A site that combines an exposed strand edge with greasy side chains poses a double chemical problem. A binder has to replace the water around the backbone with hydrogen bonds of its own, while also fitting the nonpolar surface alongside. Here that site belongs to a universal stress protein from Micrococcaceae, and the binder is a 65-residue miniprotein. All structures and binding outcomes are computational predictions, and none has been measured.

The target sequence is: MNADQRIVVGVDGSEFSTTALRLAGRLATSLNAPLAVVTCLGTSDFFLASHLPPESTPTPSQLEEAAKRLVDQALERAFGDARPEGLTREVKFGPPAKVLIDESRDAQLLVVGRRGHGGFLAQVMGSVSGACAAHAHCPVLVVGQEAAEQQGSQAAG

The starting binder is: EELEPYLTDEGASVILVIKEDSPLYKSHRKLIEKLYEVLKEMGFSEDELLIVYVDDDGNFRVEKQ

Backbone model:
């Protein structure tokens, strides 16, 4: 049985994936699987740079720390005080689709949000979720924004 | 964009994509059963989940309810 293989949920810095996180967390508990929360720093990550002091070019370490803070905010919205035990947070450098496809090699499920970073580019399914659906090495769960608007999905915090 | 017709306002809120011919993807019944259970607990109806199978050539088919 592959119940010990992890579930990977990809989040970007834009926080669109609260429902994806909640669904991934509940599935991880139901399948008795570890949950890995992966965020990616792209080649031009001006969105994260706006969370740093303006006086200097950010270092890779400063960008990574900013990414971790944005992930922590997403986790707080999704889970509040009830984070799944054994949840890991990973910041990876590289194009998001490539990173997540690579991470799917050791996963039983890859979970992604329907829309990507910025919202301006994702009228339907974002390019990251589409590439993952076509190329991932495990099943892919694509979670739409309409699922996040249900009354019962209100986050603490 | 090949999944675009399935992600309209009239379509599913959640899509599970499975590759048909990979040994890693051949038996997903437990995953699908647990997914339906979890979605029901979160207040989703069964018609909000769409399951799509993709073959090695990139052709997909939708499992109709």
């Amino acid at each position: 049985m592959n119940a010990d293989q992890r579930i990977v949920v990809g989040v970007d810095g834009s926080e669109f994936s609260t429902t994806a996180l909640r669904l991934a967390g509940r599935l991880a508990t139901s399948l008795n699987a570890p949950l890995a929360v992966v965020t990616c720093l792209g080649t031009s990550d001006f969105f994260l740079a706006s969370h740093l002091p303006p006086e200097s070019t950010p270092t890779p370490s400063q960008l990574e720390e900013a990414a971790k803070r944005l992930v922590d905010q997403a986790l707080e919205r999704a889970f509040g005080d009830a984070r799944p035990e054994g949840l890991t947070r990973e910041v990876k450098f590289g194009p998001p689709a490539k990173v997540l496809i690579d991470e799917s090699r050791d996963a039983q499920l890859l979970v992604v949000g329907r829309r990507g970073h910025g919202g301006f580019l994702a009228q339907v399914m974002g390019s990251v979720s589409g590439a993952c659906a076509a190329h991932a090495h495990c099943p892919v769960l694509v979670v739409g924004q309409e699922a996040a608007e249900q009354q019962g999905s209100q986050a603490a915090g | 964009e090949e999944l675009e017709p399935y992600l309209t306002d009239e379509g599913a809120s959640v899509i599970l994509v499975i590759k048909e011919d990979s040994p890693l993807y051949k038996s997903h019944r437990k995953l699908i059963e647990k997914l339906y259970e979890v979605l029901k607990e979160m207040g989703f109806s069964e018609d909000e989940l769409l399951i799509v199978y993709v073959d090695d050539d990139g052709n997909f088919r939708v499992e109709k309810q």

At the outset, the binder's first strand pairs with the target strand around Val140 and Val142, and its first helix lies across target Leu23, Leu27 and Leu31. Each step changes the current lead, and its changes carry forward only if the prediction improves.

## Step 1: Positions 16 and 24

What happens with Leu16Ala and Leu24Lys? The predicted effect is neutral, so the starting design remains the current lead. In the binder's strand, Leu16 rests on target Leu141, which alanine hardly reaches. Loop residue 24, previously without a lasting contact, now hydrogen-bonds to target Gln5, and the binder shifts. The gain and loss may offset each other.

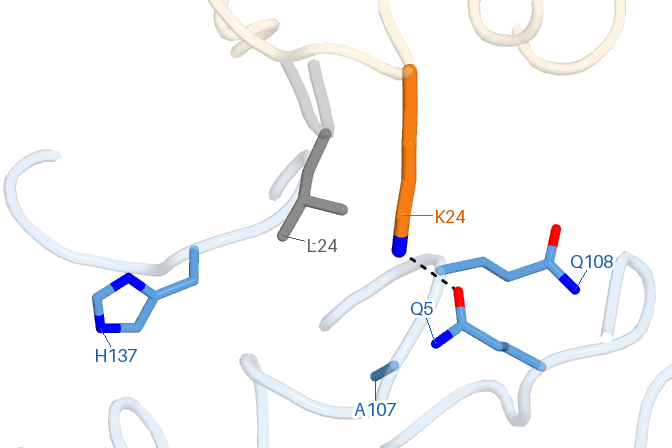
Leu24Lys near target Gln5, Gln108 and His137, with the old side chain gray, the new one orange and target residues blue. Dashes in these pictures mark polar contacts in a single prediction; the discussion ignores those that don't recur across predictions.

## Step 2: Positions 7 and 39

How do Leu7Tyr and Leu39Tyr fare? Their predicted effect is negative. The loop tyrosine settles against target Arg114, which leucine only grazed, but the helix tyrosine loses Leu39's contact with target Leu23. A bulky ring may fit poorly where the two helices meet.

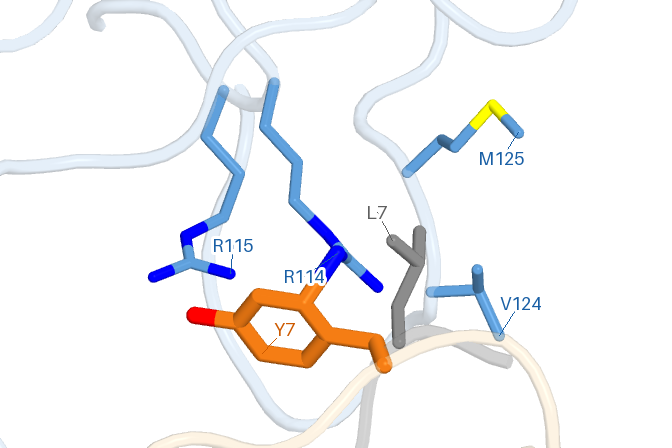
Leu7Tyr beside target Arg114, Val124 and Met125.

## Step 3: Positions 9 and 30

Do Asp9His and Lys30Tyr matter? The prediction hardly moves. Loop position 9 makes no consistent contact with either side chain. On the helix, Tyr30 leans on target Leu31 more than lysine did, but the added contact brings no evident benefit.

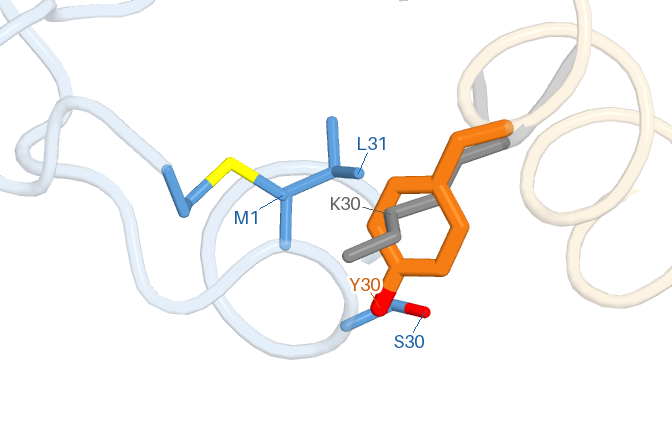
Lys30Tyr near target Met1, Ser30 and Leu31.

## Step 4: Positions 16 and 41

What about Leu16Val with Glu41Gln? Again the predicted effect is neutral. Valine preserves the contact with target Leu141, and on the helix, glutamine replaces a salt bridge to target Arg26 with a hydrogen bond. The charge therefore looks dispensable.

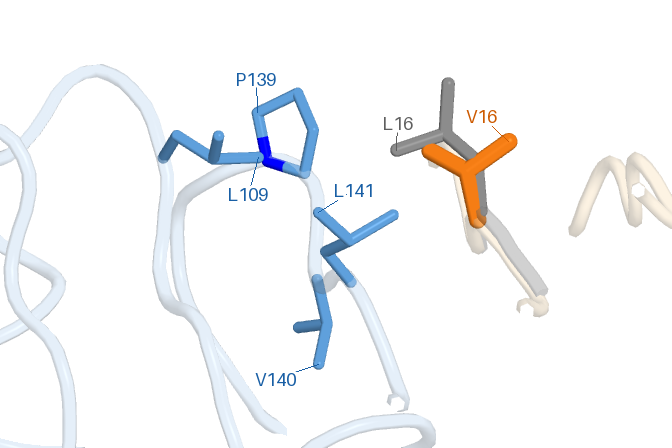
Leu16Val with target Leu109, Pro139 and Leu141.

## Step 5: Positions 24 and 43

Where do Leu24Tyr and Gly43Leu take the design? The predicted effect is negative. Tyr24 gains contacts with target Gln108, Cys138 and Pro139, including a hydrogen bond to the Gln108 backbone, while loop position 43 stays peripheral. The binder moves, however, and its His28 and Leu31 leave target Pro139. The tyrosine's gains may come at the helix's expense.

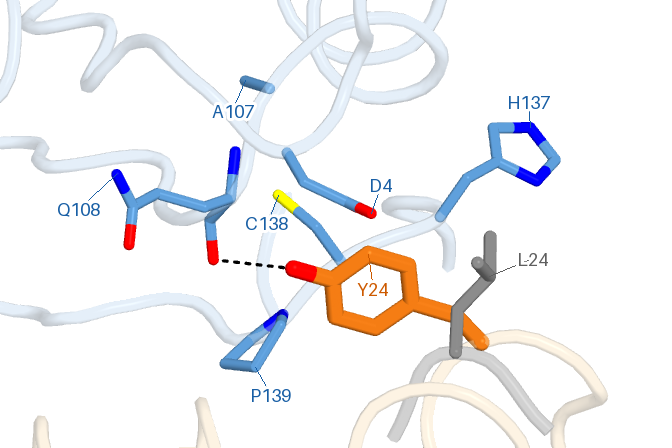
Leu24Tyr among target Gln108, Cys138 and Pro139.

## Step 6: Positions 42 and 44

What follows from Met42Pro and Phe44Asp? The pair has a negative predicted effect. At the helix's end, Met42 lies against target Arg22, Leu23 and Arg26, and in the next loop Phe44 meets target Ala147 and Gln150. Neither replacement keeps these contacts, and the binder shifts. Proline can distort a helix and aspartate offers little nonpolar surface, so either could be responsible.

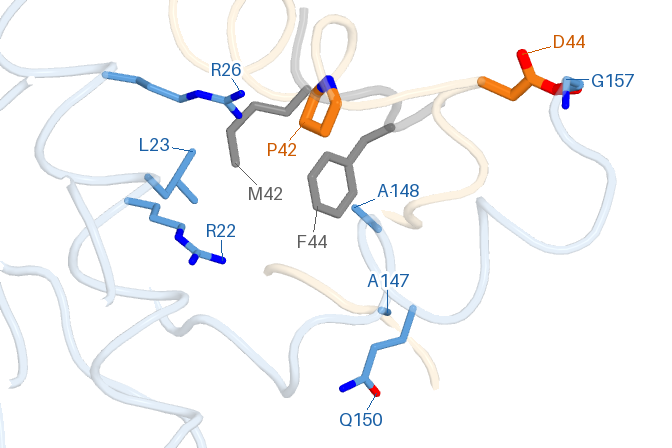
Met42Pro and Phe44Asp near target Arg22, Leu23, Arg26, Ala147 and Gln150.

## Step 7: Positions 14 and 17

How does the strand respond to Val14Ile and Val17Ile? The predicted effect is negligible. Ile14 keeps target Leu141 and also reaches Leu23. Ile17 retains valine's contact with target Ala133 and its backbone bond to Val140. Both amino acids branch close to the backbone and suit strands, which probably explains the tolerance.

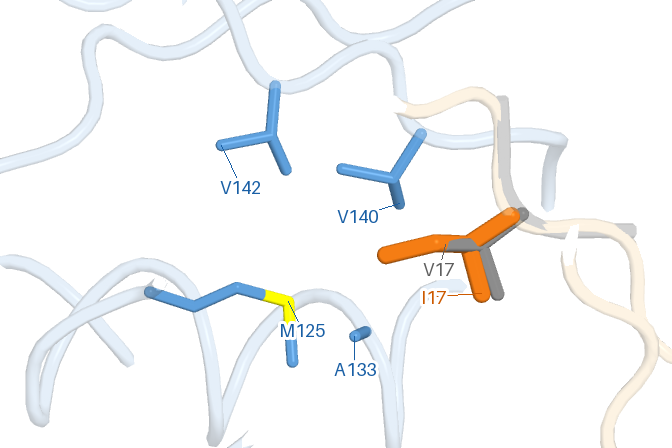
Val17Ile beside target Ala133, Val140 and Val142.

## Step 8: Positions 13 and 16

What do Ser13Leu and Leu16Phe bring? The predicted effect is positive, and this design becomes the current lead. Just before the strand, Leu13 keeps serine's backbone bond to target Gly144 and its contact with Ala147. Phe16 still sits on target Leu141.

The binder also resettles: its Ile32 meets target Pro139, and its Leu35 trades target Leu141 for Leu31. Larger nonpolar side chains may seat it better, though neither change can be credited alone.

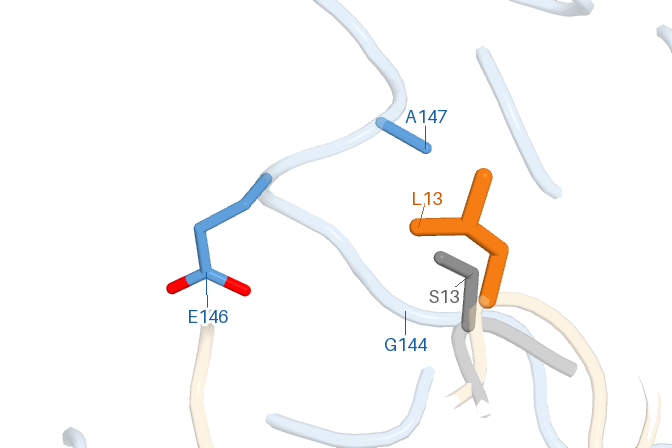
Ser13Leu alongside target Gly144, Glu146 and Ala147.

## Step 9: Positions 4 and 15

Do Glu4Ile and Ile15Met alter the picture? Their predicted effect is about nil. Loop position 4 loses a glancing touch on target Ala122. In the strand, Met15 keeps the backbone bond to target Val142 and adds packing against Val142 and Met125, without a clear payoff.

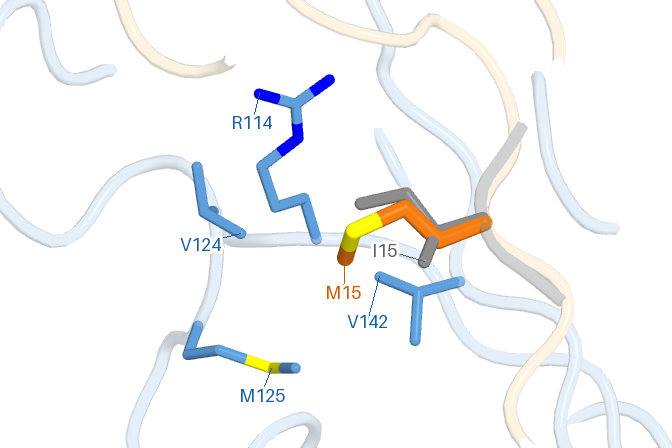
Ile15Met near target Met125 and Val142.

## Step 10: Positions 3 and 60

What comes of Leu3Met and Phe60Leu? The predicted effect is strongly negative. Loop position 3 has no stable contact before or after. Phe60, on the binder's third strand, covers target Ala133, which leucine only brushes, and contacts along the binder's helix rearrange too. Losing the ring is the likelier cause, since a target side chain as small as alanine may need a large partner to reach it.

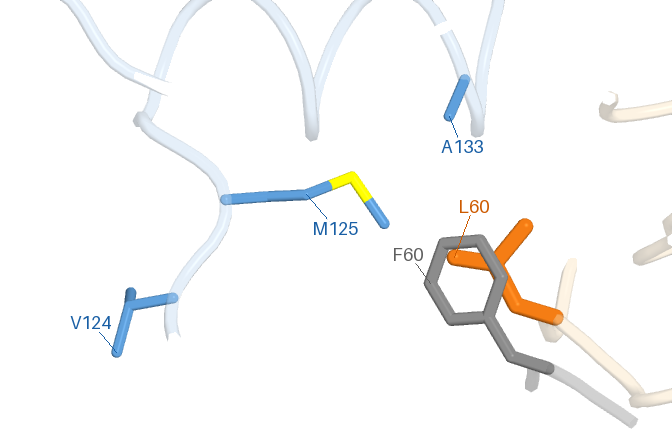
Phe60Leu near target Val124, Met125 and Ala133.

## Step 11: Positions 8 and 44

And Thr8Trp with Phe44Tyr? Here the predicted effect is positive, giving a new current lead. Thr8's backbone hydrogen bond to target Arg114 gives way to a tryptophan spread across Arg114, Val142, Val143 and Gly144. Position 44 just skims target Leu23 with either ring. Tryptophan probably contributes most, as its broad face can cover both nonpolar atoms and an arginine.

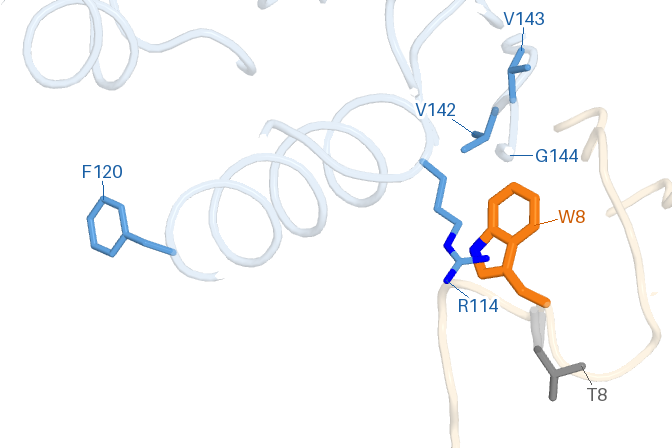
Thr8Trp against target Arg114, Val142, Val143 and Gly144.

## Step 12: Positions 8 and 15

What is the result of Trp8Arg and Ile15Val? The predicted effect is negative. Val15 maintains the backbone bond to target Val142, but Arg8 holds none of tryptophan's contacts and may be repelled by target Arg114. This supports the case for Trp8.

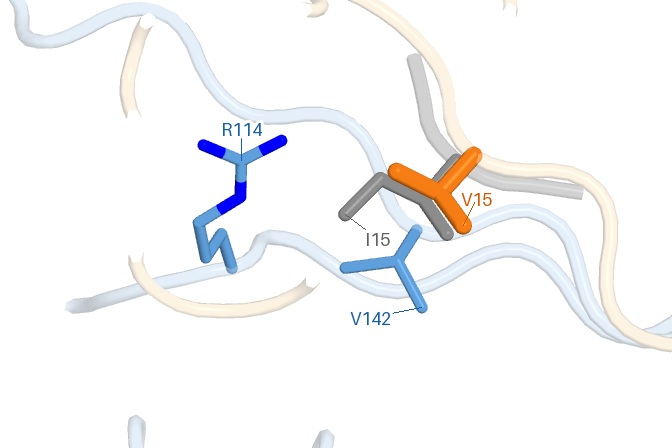
Ile15Val beside target Arg114 and Val142.

## Step 13: Positions 14 and 34

How do Val14Leu and Lys34Arg compare? They too have a negative predicted effect. Leu14 keeps target Leu23 but swaps Leu141 for Val143. On the helix, arginine loosens lysine's contact with target Leu31. Both changes are chemically mild, suggesting that shape matters at one or both positions.

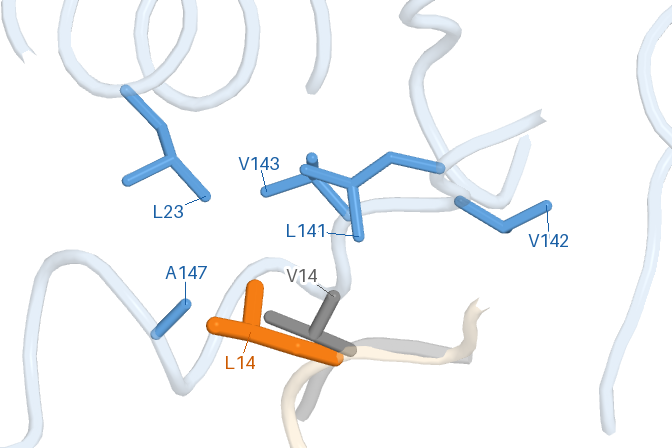
Val14Leu among target Leu23, Leu141 and Val143.

## Step 14: Positions 14 and 44

What of Val14Tyr and Tyr44Ser? The effect is predicted to be negative. Tyr14 retains target Leu23 and reaches Val143 and Gln145, but leaves Leu141, while Ser44 loses a faint contact with target Leu23. The binder shifts and sheds several helix contacts. Valine and isoleucine at 14 both touch target Leu141, whereas leucine and tyrosine miss it, hinting that early branching fits best.

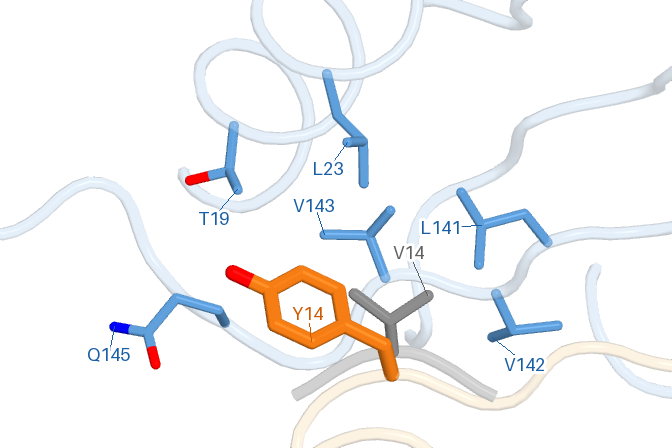
Val14Tyr with target Leu23, Leu141, Val143 and Gln145.

## Step 15: Positions 16 and 17

What do Phe16Lys and Val17Leu do? The predicted effect is sharply negative. Lys16 leaves target Leu141 and takes over Val17's contact with target Ala133 and backbone bond to Val140. Leu17 moves to target Pro139, and binder Leu13 loses its bond to target Gly144. The strand has slipped by a residue, plausibly because a charged side chain is poorly suited to the greasy seat on Leu141.

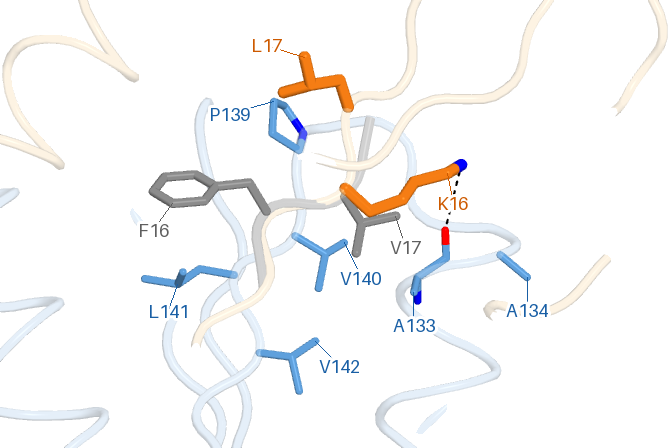
Phe16Lys and Val17Leu near target Ala133, Pro139, Val140 and Leu141.

## Step 16: Positions 34 and 44

How does Lys34Tyr pair with Tyr44Asn? The prediction shows a large negative effect. Tyr34 keeps target Leu31 and adds Ser30, while Asn44 grazes target Glu146 instead of Leu23. The binder shifts, with its Ile32 losing target Pro139 and its Leu35 losing target Leu31 and Leu109. The new ring may displace the helix, or the ring removed from 44 may have supported it.

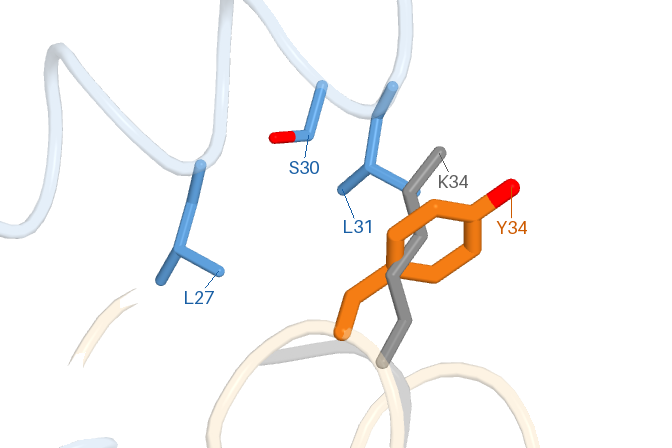
Lys34Tyr near target Leu27, Ser30 and Leu31, with the old binder laid onto the new pose.

## Step 17: Positions 6 and 38

What happens with Tyr6Gln and Val38Gly? Their predicted effect is negative. Loop position 6 stays clear of the target, but glycine gives up Val38's contacts with target Leu27 and Ser30. Binder Leu35 and Met42 also lose target Leu27 and Leu23, respectively. Glycine likely leaves a gap and makes the helix less stable.

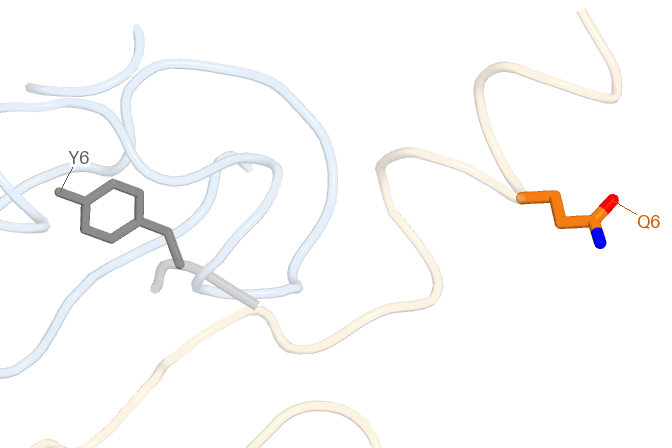
Tyr6Gln, with the old binder laid onto the new pose and no target residue close enough to draw.

## What this target wants

The best design comes from step 11 and carries Thr8Trp, Ser13Leu, Leu16Phe and Phe44Tyr. Its interface is modelled with confidence, and its predicted binding is far better than the starting design's.

Its sequence is: EELEPYLWDEGALVIFVIKEDSPLYKSHRKLIEKLYEVLKEMGYSEDELLIVYVDDDGNFRVEKQ

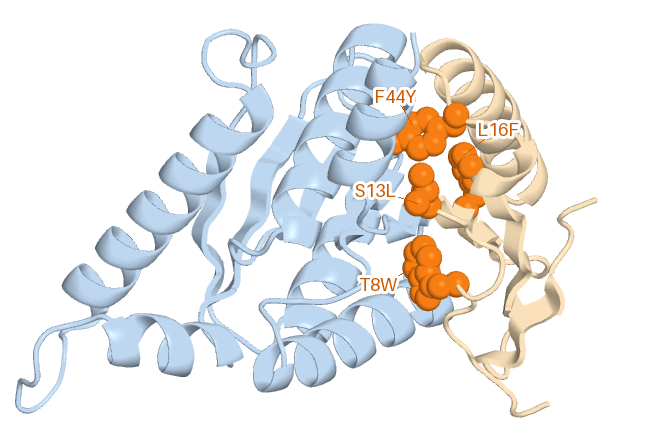
The final complex, with the target pale blue, the binder pale orange and the changed side chains as orange spheres.

The predictions favor a strand held in register by backbone bonds from binder positions 13, 15 and 17 to target Gly144, Val142 and Val140. Along it, they favor leucine at 13, valine or isoleucine at 14 and 17, and a nonpolar residue at 16, with phenylalanine in the best design. Large rings appear valuable on the flanks: Trp8 over target Arg114 and Val142, and Phe60 over target Ala133.

On the helix, the favored arrangement puts binder Ile32 on target Pro139 and a nonpolar face of Leu35, Val38, Leu39 and Met42 over the target's leucines, with Lys34 at the edge. A ring at 44 seems worth keeping, although its slight contact does not explain why.

Because the changes come in pairs, individual blame is uncertain. Still, the predictions argue against positive charge at 8 or 16, leucine or tyrosine at 14, a smaller residue at 60, and glycine, proline or extra bulk in the helix's contact face. Added contacts appear to help only when the strand and helix stay well seated.